Editing a nanobody against a YjbQ family protein from Thermoprotei

Target sequence: MVTLITLESCGKGVYDITPRILEIVEKSGKNDGVVVVSSLSPLTAIITIEYESRLLGDLLKLIDELPVKDPYLQISLFPRSIALPLVNGDLELGSFQQVALLDLNADKGERKVGVTIL

Starting nanobody, numbered sequentially like the target: QVQLVESGGGLVQPGGRLRLSCAASGFTLKFMRVQWYRQSPGTERELVAAIASNGRSTDYGDSVKGRFTISRDNAKTTVYLEMNSLKPEDTATYYCSAHEGKDTYWGRGTQVTVSS

Co-folded model of the target and the binder:
Amino acid sequence: MVTLITLESCGKGVYDITPRILEIVEKSGKNDGVVVVSSLSPLTAIITIEYESRLLGDLLKLIDELPVKDPYLQISLFPRSIALPLVNGDLELGSFQQVALLDLNADKGERKVGVTIL
Amino acid sequence: QVQLVESGGGLVQPGGRLRLSCAASGFTLKFMRVQWYRQSPGTERELVAAIASNGRSTDYGDSVKGRFTISRDNAKTTVYLEMNSLKPEDTATYYCSAHEGKDTYWGRGTQVTVSS
Repeated sequence: MVTLITLESCGKGVYDITPRILEIVEKSGKNDGVVVVSSLSPLTAIITIEYESRLLGDLLKLIDELPVKDPYLQISLFPRSIALPLVNGDLELGSFQQVALLDLNADKGERKVGVTIL
Repeated sequence: QVQLVESGGGLVQPGGRLRLSCAASGFTLKFMRVQWYRQSPGTERELVAAIASNGRSTDYGDSVKGRFTISRDNAKTTVYLEMNSLKPEDTATYYCSAHEGKDTYWGRGTQVTVSS
């Protein structure tokens, strides 16, 4: 079963979706398994990263400095879906890492993310 | 109207203990990862501890491992930092922080002073 996250994007940026994922996990009653997180909107991807302003800024600068400026090509360098172990009700991430939506859309608007708990 | 509120700071002698609390005003910390940072005048903020929303995964800075314990209550709405075996080097303003989406929440901080 896929549970949908709808978030309002302010445009190009990185959006921490970990709290929304954990809410879904808690409501599912599952404590162990695999959580698959999928970006469902154009020009979006799912990444894991420490949600720290300098690192996030460096990521966006790195993307802006790519030799190719087409955002559809740029986003293809990042995963559309990731799978994370669920252990004791928590996502198994690196130290201090969060699950985030990378959004390369210039315009504000609605974005969709799918969460599948296996 | 929307802010984090730290409490529990104070003056304590070396070897003493304190318990800091972090709670949200105008929103809830449930489902949020919470971090404690500290900062002394003239230094950069130093990560002290972090806790996952469910309270099961924790991380600590090297300088506080074994002395500090981060935890959260059963409702997952208040986060605590238990500080044992306090040293003069732990003197700092302690801040809690959390984030969701693009929003980052900080408190105003609580002062901890370790002095004889």

All structures and outcomes here are computed predictions, not experimental measurements.

1. Q: The binder's E100, in CDR3, rests against target P19. Is predicted binding tighter, looser or the same with E to D at position 100?

A: Looser, so the starting sequence remains the working design. The variant cannot be placed reliably on the target. Aspartate keeps the charge but is one carbon shorter, which suggests that reach matters here.

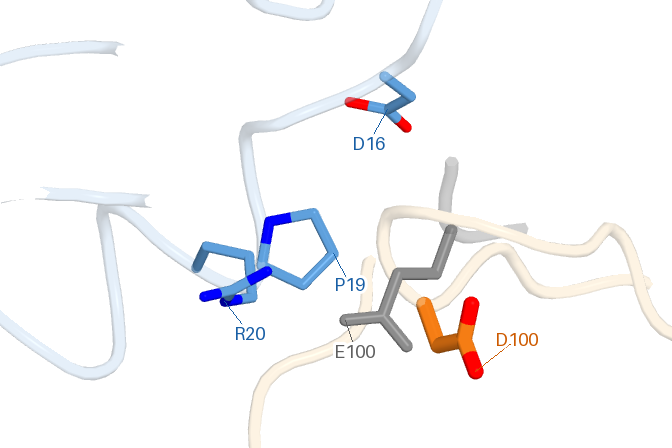
E to D at binder position 100, with the old side chain in gray, the new one in orange, and target D16, P19 and R20 in blue. Each close-up shows one of several predicted models, with close polar atoms joined by dashes; the text follows the consensus of the predictions, so the two can differ.

2. Q: In CDR1, the binder's R33 lies against target F96 and Q98 and hydrogen-bonds to the F96 backbone. What's the likely effect of R to E at position 33?

A: A predicted gain in binding, and the edit enters the working design. E33 still touches target F96 but lacks the hydrogen bond and the Q98 contact, and binder H99 loses its packing against target D16. Lost contacts do not explain a gain; arginine's bulk or charge may simply fit poorly here.

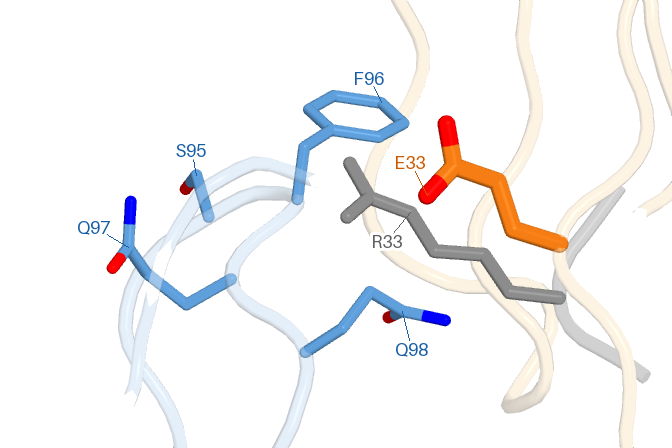
R to E at binder position 33, beside target S95, F96, Q97 and Q98.

3. Q: The binder's N54, in CDR2, sits against target D90. Would N to T at position 54 strengthen the modelled grip?

A: No, it is predicted to weaken it, and N54 stays. T54 keeps the contact with target D90 and adds a hydrogen bond to it, so the contacts leave the loss unexplained. Threonine branches close to the backbone, which may suit this loop less well.

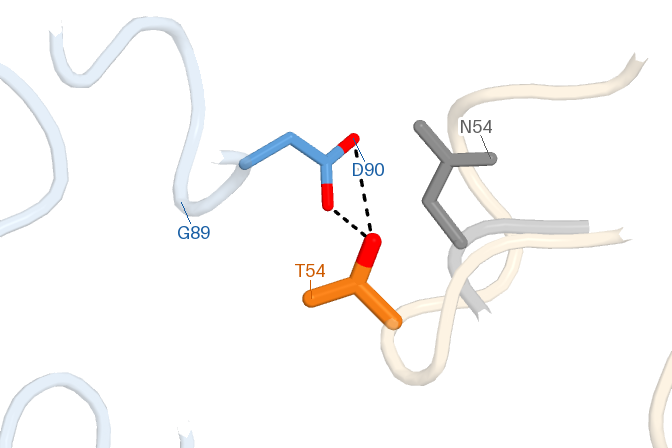
N to T at binder position 54, with target G89 and D90.

4. Q: The working design's E33 leans on target F96. Is the binder expected to bind better with E to A at position 33?

A: No, predicted binding is about the same, and E33 is retained. A33 only grazes target Q98. Since a small neutral residue does as well as glutamate, the earlier gain probably comes from removing arginine.

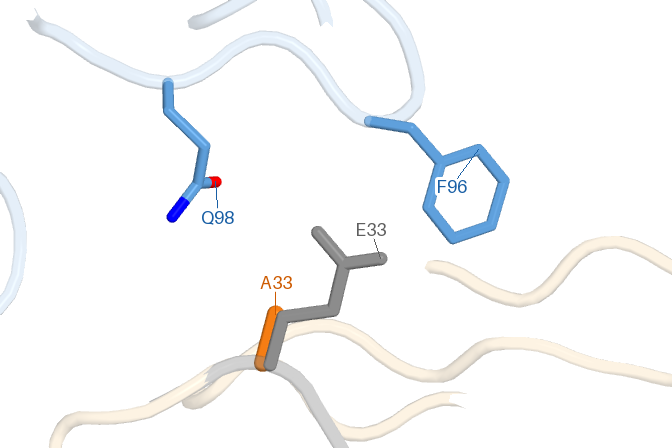
E to A at binder position 33, near target F96 and Q98.

5. Q: In CDR3, the binder's H99 hydrogen-bonds to target D16 and nestles against Y51 and Q98. What's the call on H to F at position 99: keep, cut or indifferent?

A: Cut; predicted binding worsens sharply. No dependable arrangement of the complex emerges. Phenylalanine preserves a flat ring but has no nitrogen to bond with target D16, a likely cause of the loss.

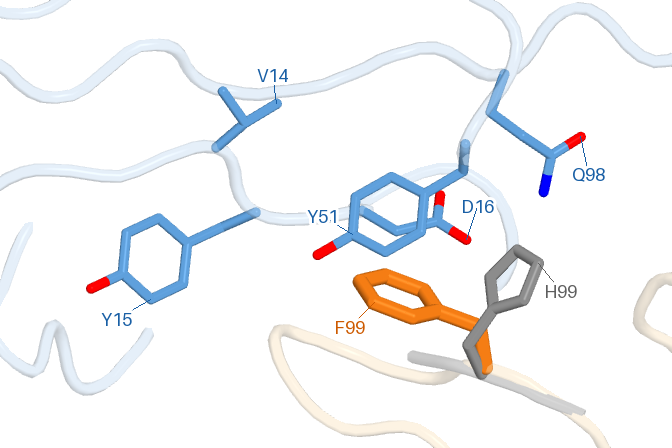
H to F at binder position 99, overlaid on the working design's pose with target D16, Y51 and Q98.

6. Q: The binder again has H99, bonded to target D16 and touching Y51 and Q98. What's the verdict on H to W at position 99: tighter, looser or the same?

A: Far looser in the prediction, and the edit is dropped. The binder's placement becomes uncertain. Tryptophan can donate a hydrogen bond, but its larger ring probably cannot put that donor where histidine does.

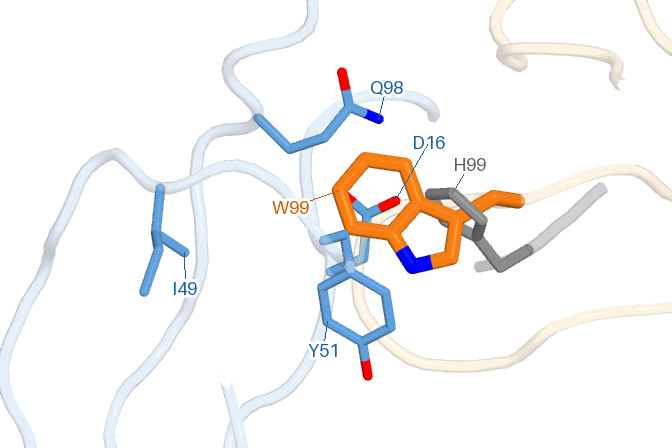
H to W at binder position 99, overlaid on the working design's pose with target D16, I49, Y51 and Q98.

7. Q: The binder's T58, in CDR2, only brushes target F96. What's the likely effect of T to I at position 58?

A: A loss in computed binding, so T58 stays. I58 makes no consistent contact with the target. So faint a contact hardly accounts for the result; perhaps threonine's hydroxyl is better suited to the binder's own surface.

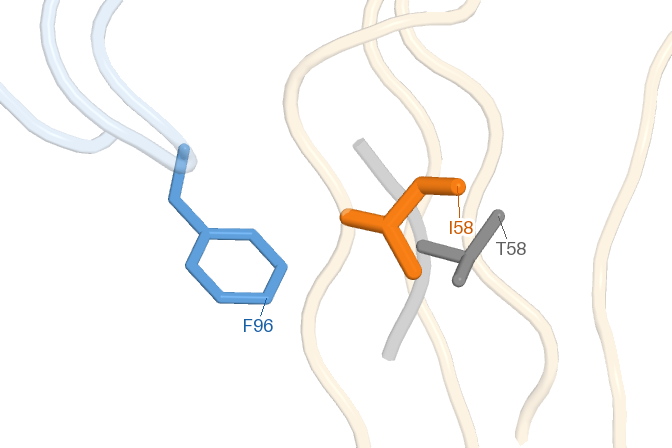
T to I at binder position 58, with target F96.

8. Q: In CDR1, the binder's F31 lies across the target helix at P19, L22, E23 and E26. Would F to G at position 31 strengthen the predicted grip?

A: No, the modelled grip weakens greatly, and F31 remains. The variant finds no convincing position on the target. Glycine removes the whole side chain and makes the backbone more flexible, so it probably both uncovers the helix and loosens the loop.

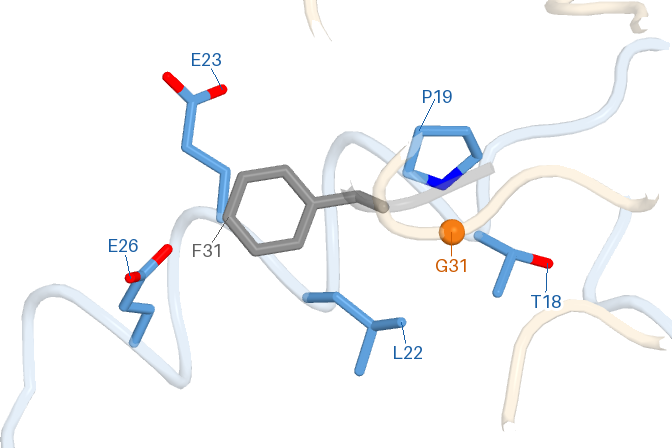
F to G at binder position 31, facing target P19, L22, E23 and E26.

9. Q: The ring of binder H99 touches target Y51 and Q98 while bonding to D16. Does the modelled binder do better with H to M at position 99?

A: No, predicted binding is far worse, and H99 is kept. There is no trustworthy structure to inspect. Methionine is flexible but cannot donate the hydrogen bond. Together, the phenylalanine, tryptophan and methionine variants suggest a need for both compact shape and a well-placed donor.

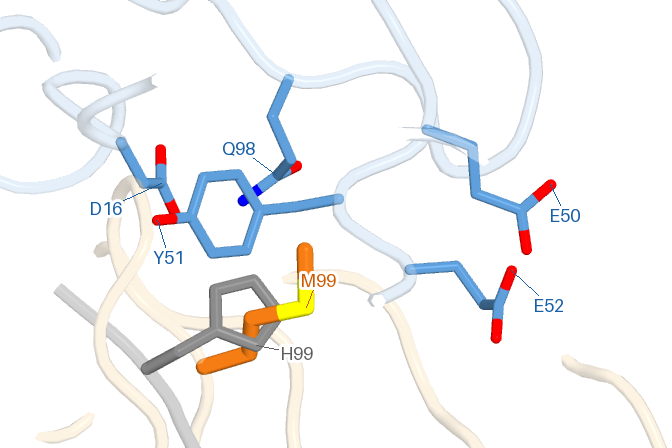
H to M at binder position 99, overlaid on the working design's pose with target D16, Y51 and Q98.

10. Q: Binder K30 forms a salt bridge with target E26, binder F31 covers the target helix, and binder E100 touches target P19. Keep, cut or indifferent for K to N at position 30, F to V at position 31 and E to D at position 100 together?

A: Cut; computed binding falls steeply. The complex has no reliable geometry. The variant gives up a positive charge and a broad ring while repeating an edit that is unfavorable alone, and their shares of the loss cannot be separated.

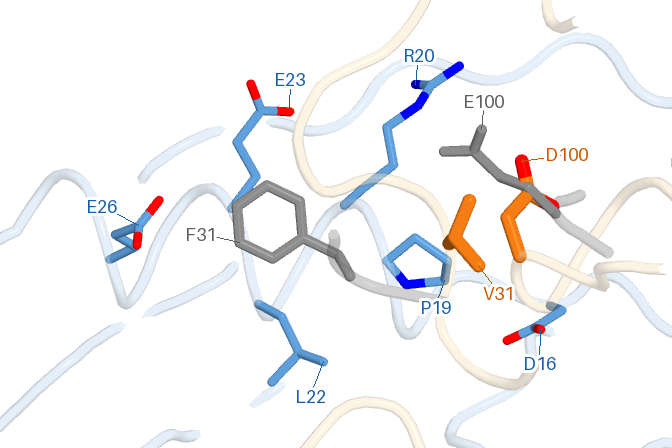
F to V at binder position 31 and E to D at position 100, overlaid on the working design's pose with target P19, R20, L22, E23 and E26.

11. Q: The binder's D59, in CDR2, rests on target F96. Is predicted binding tighter, looser or the same with D to W at position 59?

A: About the same, so the working design keeps D59. W59 also rests on target F96 and gains no other partner. The position appears tolerant, with little to gain from a large aromatic ring.

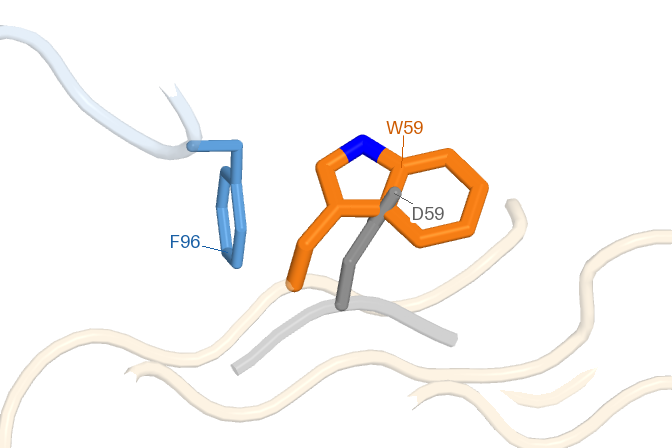
D to W at binder position 59, next to target F96.

12. Q: In CDR2, the binder's S53 just reaches target L22. What's the likely effect of S to L at position 53?

A: A predicted loss in binding, and the edit is set aside. L53 presses against target T18 and L22, binder A52 meets target F96, and binder S57 hydrogen-bonds to target S95. These additions do not explain the loss, though a branched, wholly nonpolar side chain may match this spot poorly.

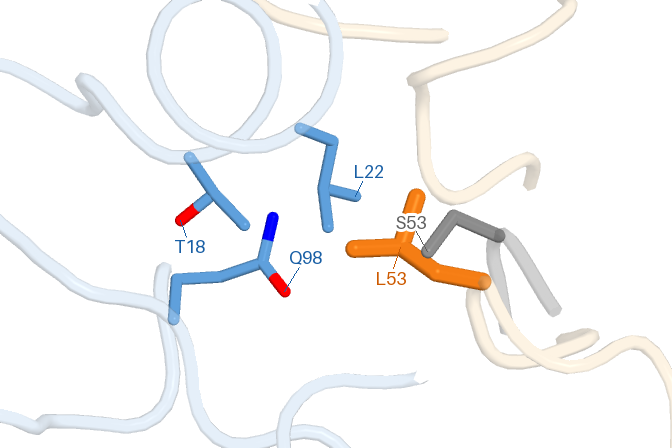
S to L at binder position 53, with target T18, L22 and Q98.

13. Q: The binder's R56, in CDR2, makes a salt bridge with D90 in a target loop. Would R to A at position 56 strengthen the modelled grip?

A: No, the predicted grip is much weaker, and R56 stays. Where the variant sits is unclear. Alanine has neither the reach nor the charge to pair with target D90, suggesting that this bridge helps anchor CDR2.

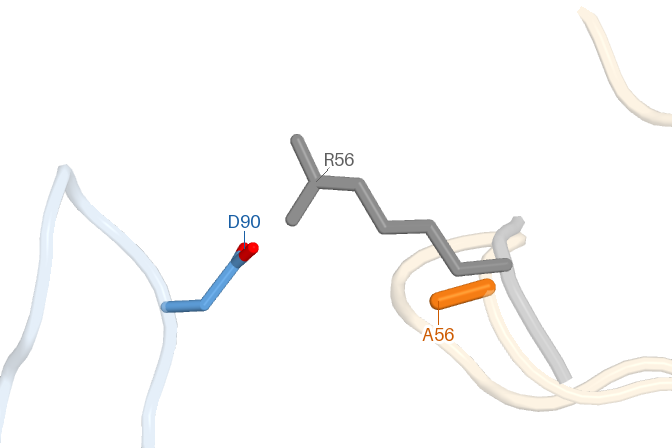
R to A at binder position 56, overlaid on the working design's pose with target D90.

14. Q: Binder F31 covers the target helix, while binder I51 skims target F96 and binder S57 sits against it. Is predicted binding better with F to T at position 31, I to Y at position 51 and S to D at position 57?

A: No, far worse, and none is carried forward. T31 hydrogen-bonds to the target's P19 backbone and touches P19, L22 and E23, but loses E26. Y51 only skims target F96, and D57 bonds to target S95. Binder A52, S53 and R56 gain contacts with target F96, Q98 and E92, respectively. Losing the ring at position 31 may outweigh all this, but no edit is isolated.

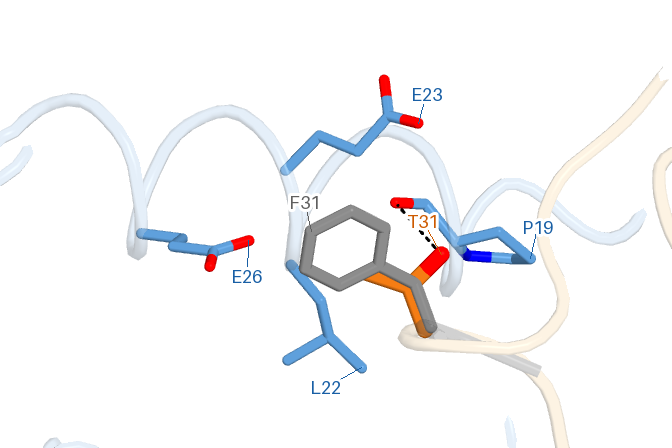
F to T at binder position 31, facing target P19, L22, E23 and E26.

15. Q: In CDR3, the backbone of binder G101 hydrogen-bonds to target Y51 and to the backbone of target D16. What's the call on G to Y at position 101: keep, cut or indifferent?

A: Cut; predicted binding worsens greatly. Y101 keeps both bonds, lies against target L7, E8, Y15 and I17, and bonds to the E8 and S9 backbone. Binder H99 also regains packing against target D16. The contacts do not explain the drop, although accommodating tyrosine's hydroxyl might cost more than its new bonds repay.

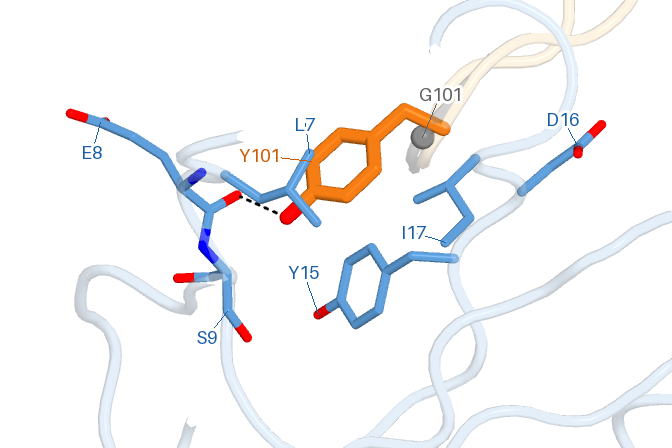
G to Y at binder position 101, among target L7, E8, S9, Y15, D16 and I17.

16. Q: Binder N54 touches target D90, while binder T58 brushes target F96 and binder D59 rests on it. Tighter, looser or the same with N to G at position 54, T to F at position 58 and D to S at position 59?

A: Much looser by prediction, so the working design is unchanged. The variant has no well-defined placement. Earlier single edits make positions 54 and 58 plausible causes, but these particular substitutions are not tested separately.

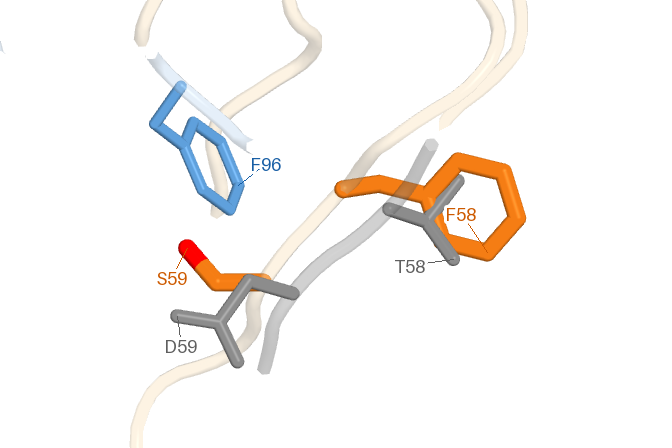
D to S at binder position 59 and T to F at position 58, with target F96.

17. Q: The binder's S53 still makes only glancing contact with target L22. What's the likely effect of S to Y at position 53?

A: A gain in predicted binding, and Y53 joins E33 in the working design. It lies against target L22 and hydrogen-bonds to target D90 and the L91 backbone. Tyrosine offers a flat surface with a polar tip, which probably lets it link the target's helix and loop as leucine cannot.

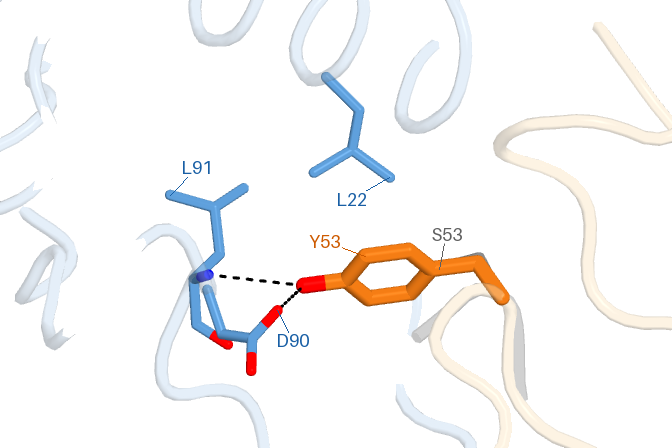
S to Y at binder position 53, with target L22, D90 and L91.

18. Q: Binder M32 touches target P19, the backbone of binder G101 bonds to target D16 and Y51, and binder K102 lies on target Y15. Would M to F at position 32, G to F at position 101 and K to N at position 102 strengthen the modelled grip?

A: Yes, predicted binding strengthens, and all three enter the working design. F32 and N102 keep their predecessors' partners. F101 preserves the backbone bonds and adds packing against target L7, I17 and R20, while binder E100 gains a salt bridge with target R20. A ring without tyrosine's hydroxyl may suit this largely nonpolar patch, but the credit belongs to the three edits together.

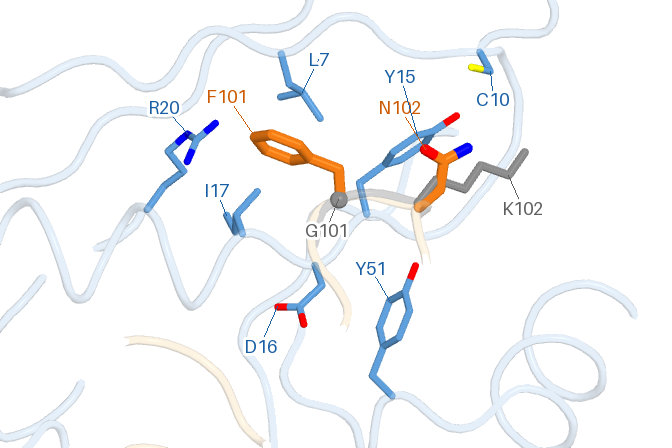
G to F at binder position 101 and K to N at position 102, with target L7, Y15, D16, I17, R20 and Y51.

19. Q: Binder Y53 touches target L22 and bonds to the L91 backbone. Binder E100 meets target P19 and pairs with R20, and binder F101 contacts target L7, I17 and R20 while bonding to D16 and Y51. Is predicted binding better with Y to W at position 53, E to L at position 100 and F to L at position 101?

A: No, far worse, and the edits are discarded. The binder shifts, its F32 leaving target P19 and its E33 and A50 leaving target F96. W53 touches target T18, P19 and L22 without the L91 bond. L100 touches target P19 and R20, with a backbone hydrogen bond replacing the salt bridge. L101 retains only target L7 and R20. Binder K30 adds packing on target E26, and binder N102 reaches target L7 and E8. Lost polar anchors may drive the shift, though no single edit can be blamed.

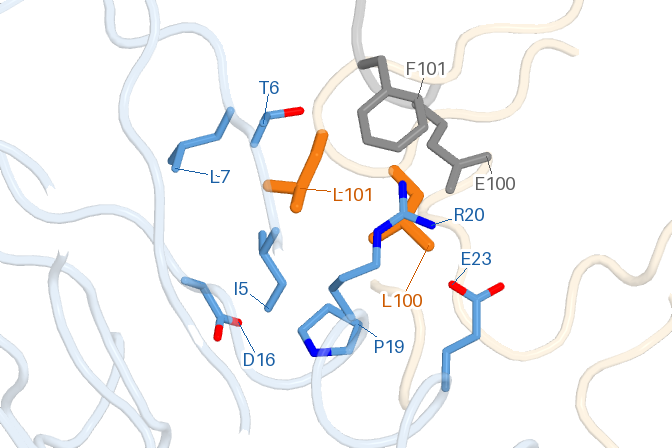
F to L at binder position 101 and E to L at position 100, with the earlier binder overlaid on the new pose near target L7, D16, P19 and R20.

The best design overall is variant 18, which carries F32, E33, Y53, F101 and N102. It is predicted to bind far better than the starting nanobody, with a confidently modelled interface.

Final sequence: QVQLVESGGGLVQPGGRLRLSCAASGFTLKFFEVQWYRQSPGTERELVAAIAYNGRSTDYGDSVKGRFTISRDNAKTTVYLEMNSLKPEDTATYYCSAHEFNDTYWGRGTQVTVSS

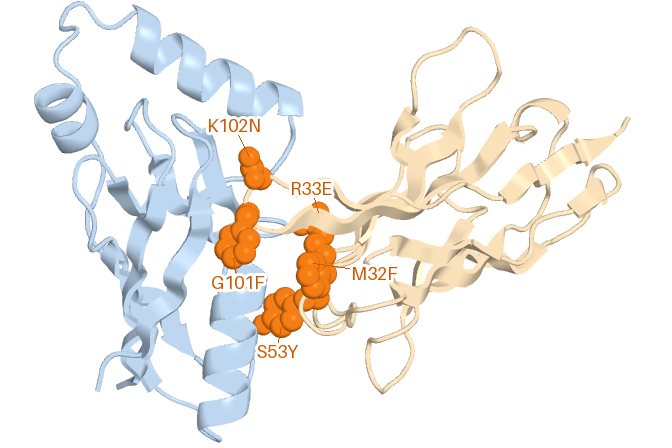
The whole final complex, with the target in pale blue, the binder in pale orange and the side chains that differ from the start as orange spheres.

Against this target, the predictions favor aromatic packing held in place by specific polar contacts. On the target helix, they favor a broad ring at binder position 31, flanked by K30 pairing with target E26 and F32 touching target P19. In CDR2, they favor tyrosine at position 53 to span target L22 and the L91 backbone, with asparagine at 54 and a long, positive arginine at 56 facing target D90.

In CDR3, the predictions favor histidine at position 99 as a compact partner for target D16, and glutamate at 100 to reach target P19 and R20. Phenylalanine at 101, favored in combination with binder F32 and N102, covers target L7 and I17 while preserving the backbone hydrogen bonds.

There is more freedom around target F96, where glutamate or alanine serves at binder position 33 and aspartate or tryptophan at 59. The predictions disfavor arginine at 33, leucine at 53, threonine at 54, isoleucine at 58 and tyrosine at 101. They also argue against replacing binder H99 with a hydrophobic residue or shortening the side chains at 31, 56 and 100. Extra contacts alone are a poor guide, since several variants gain them and are still predicted to bind less well.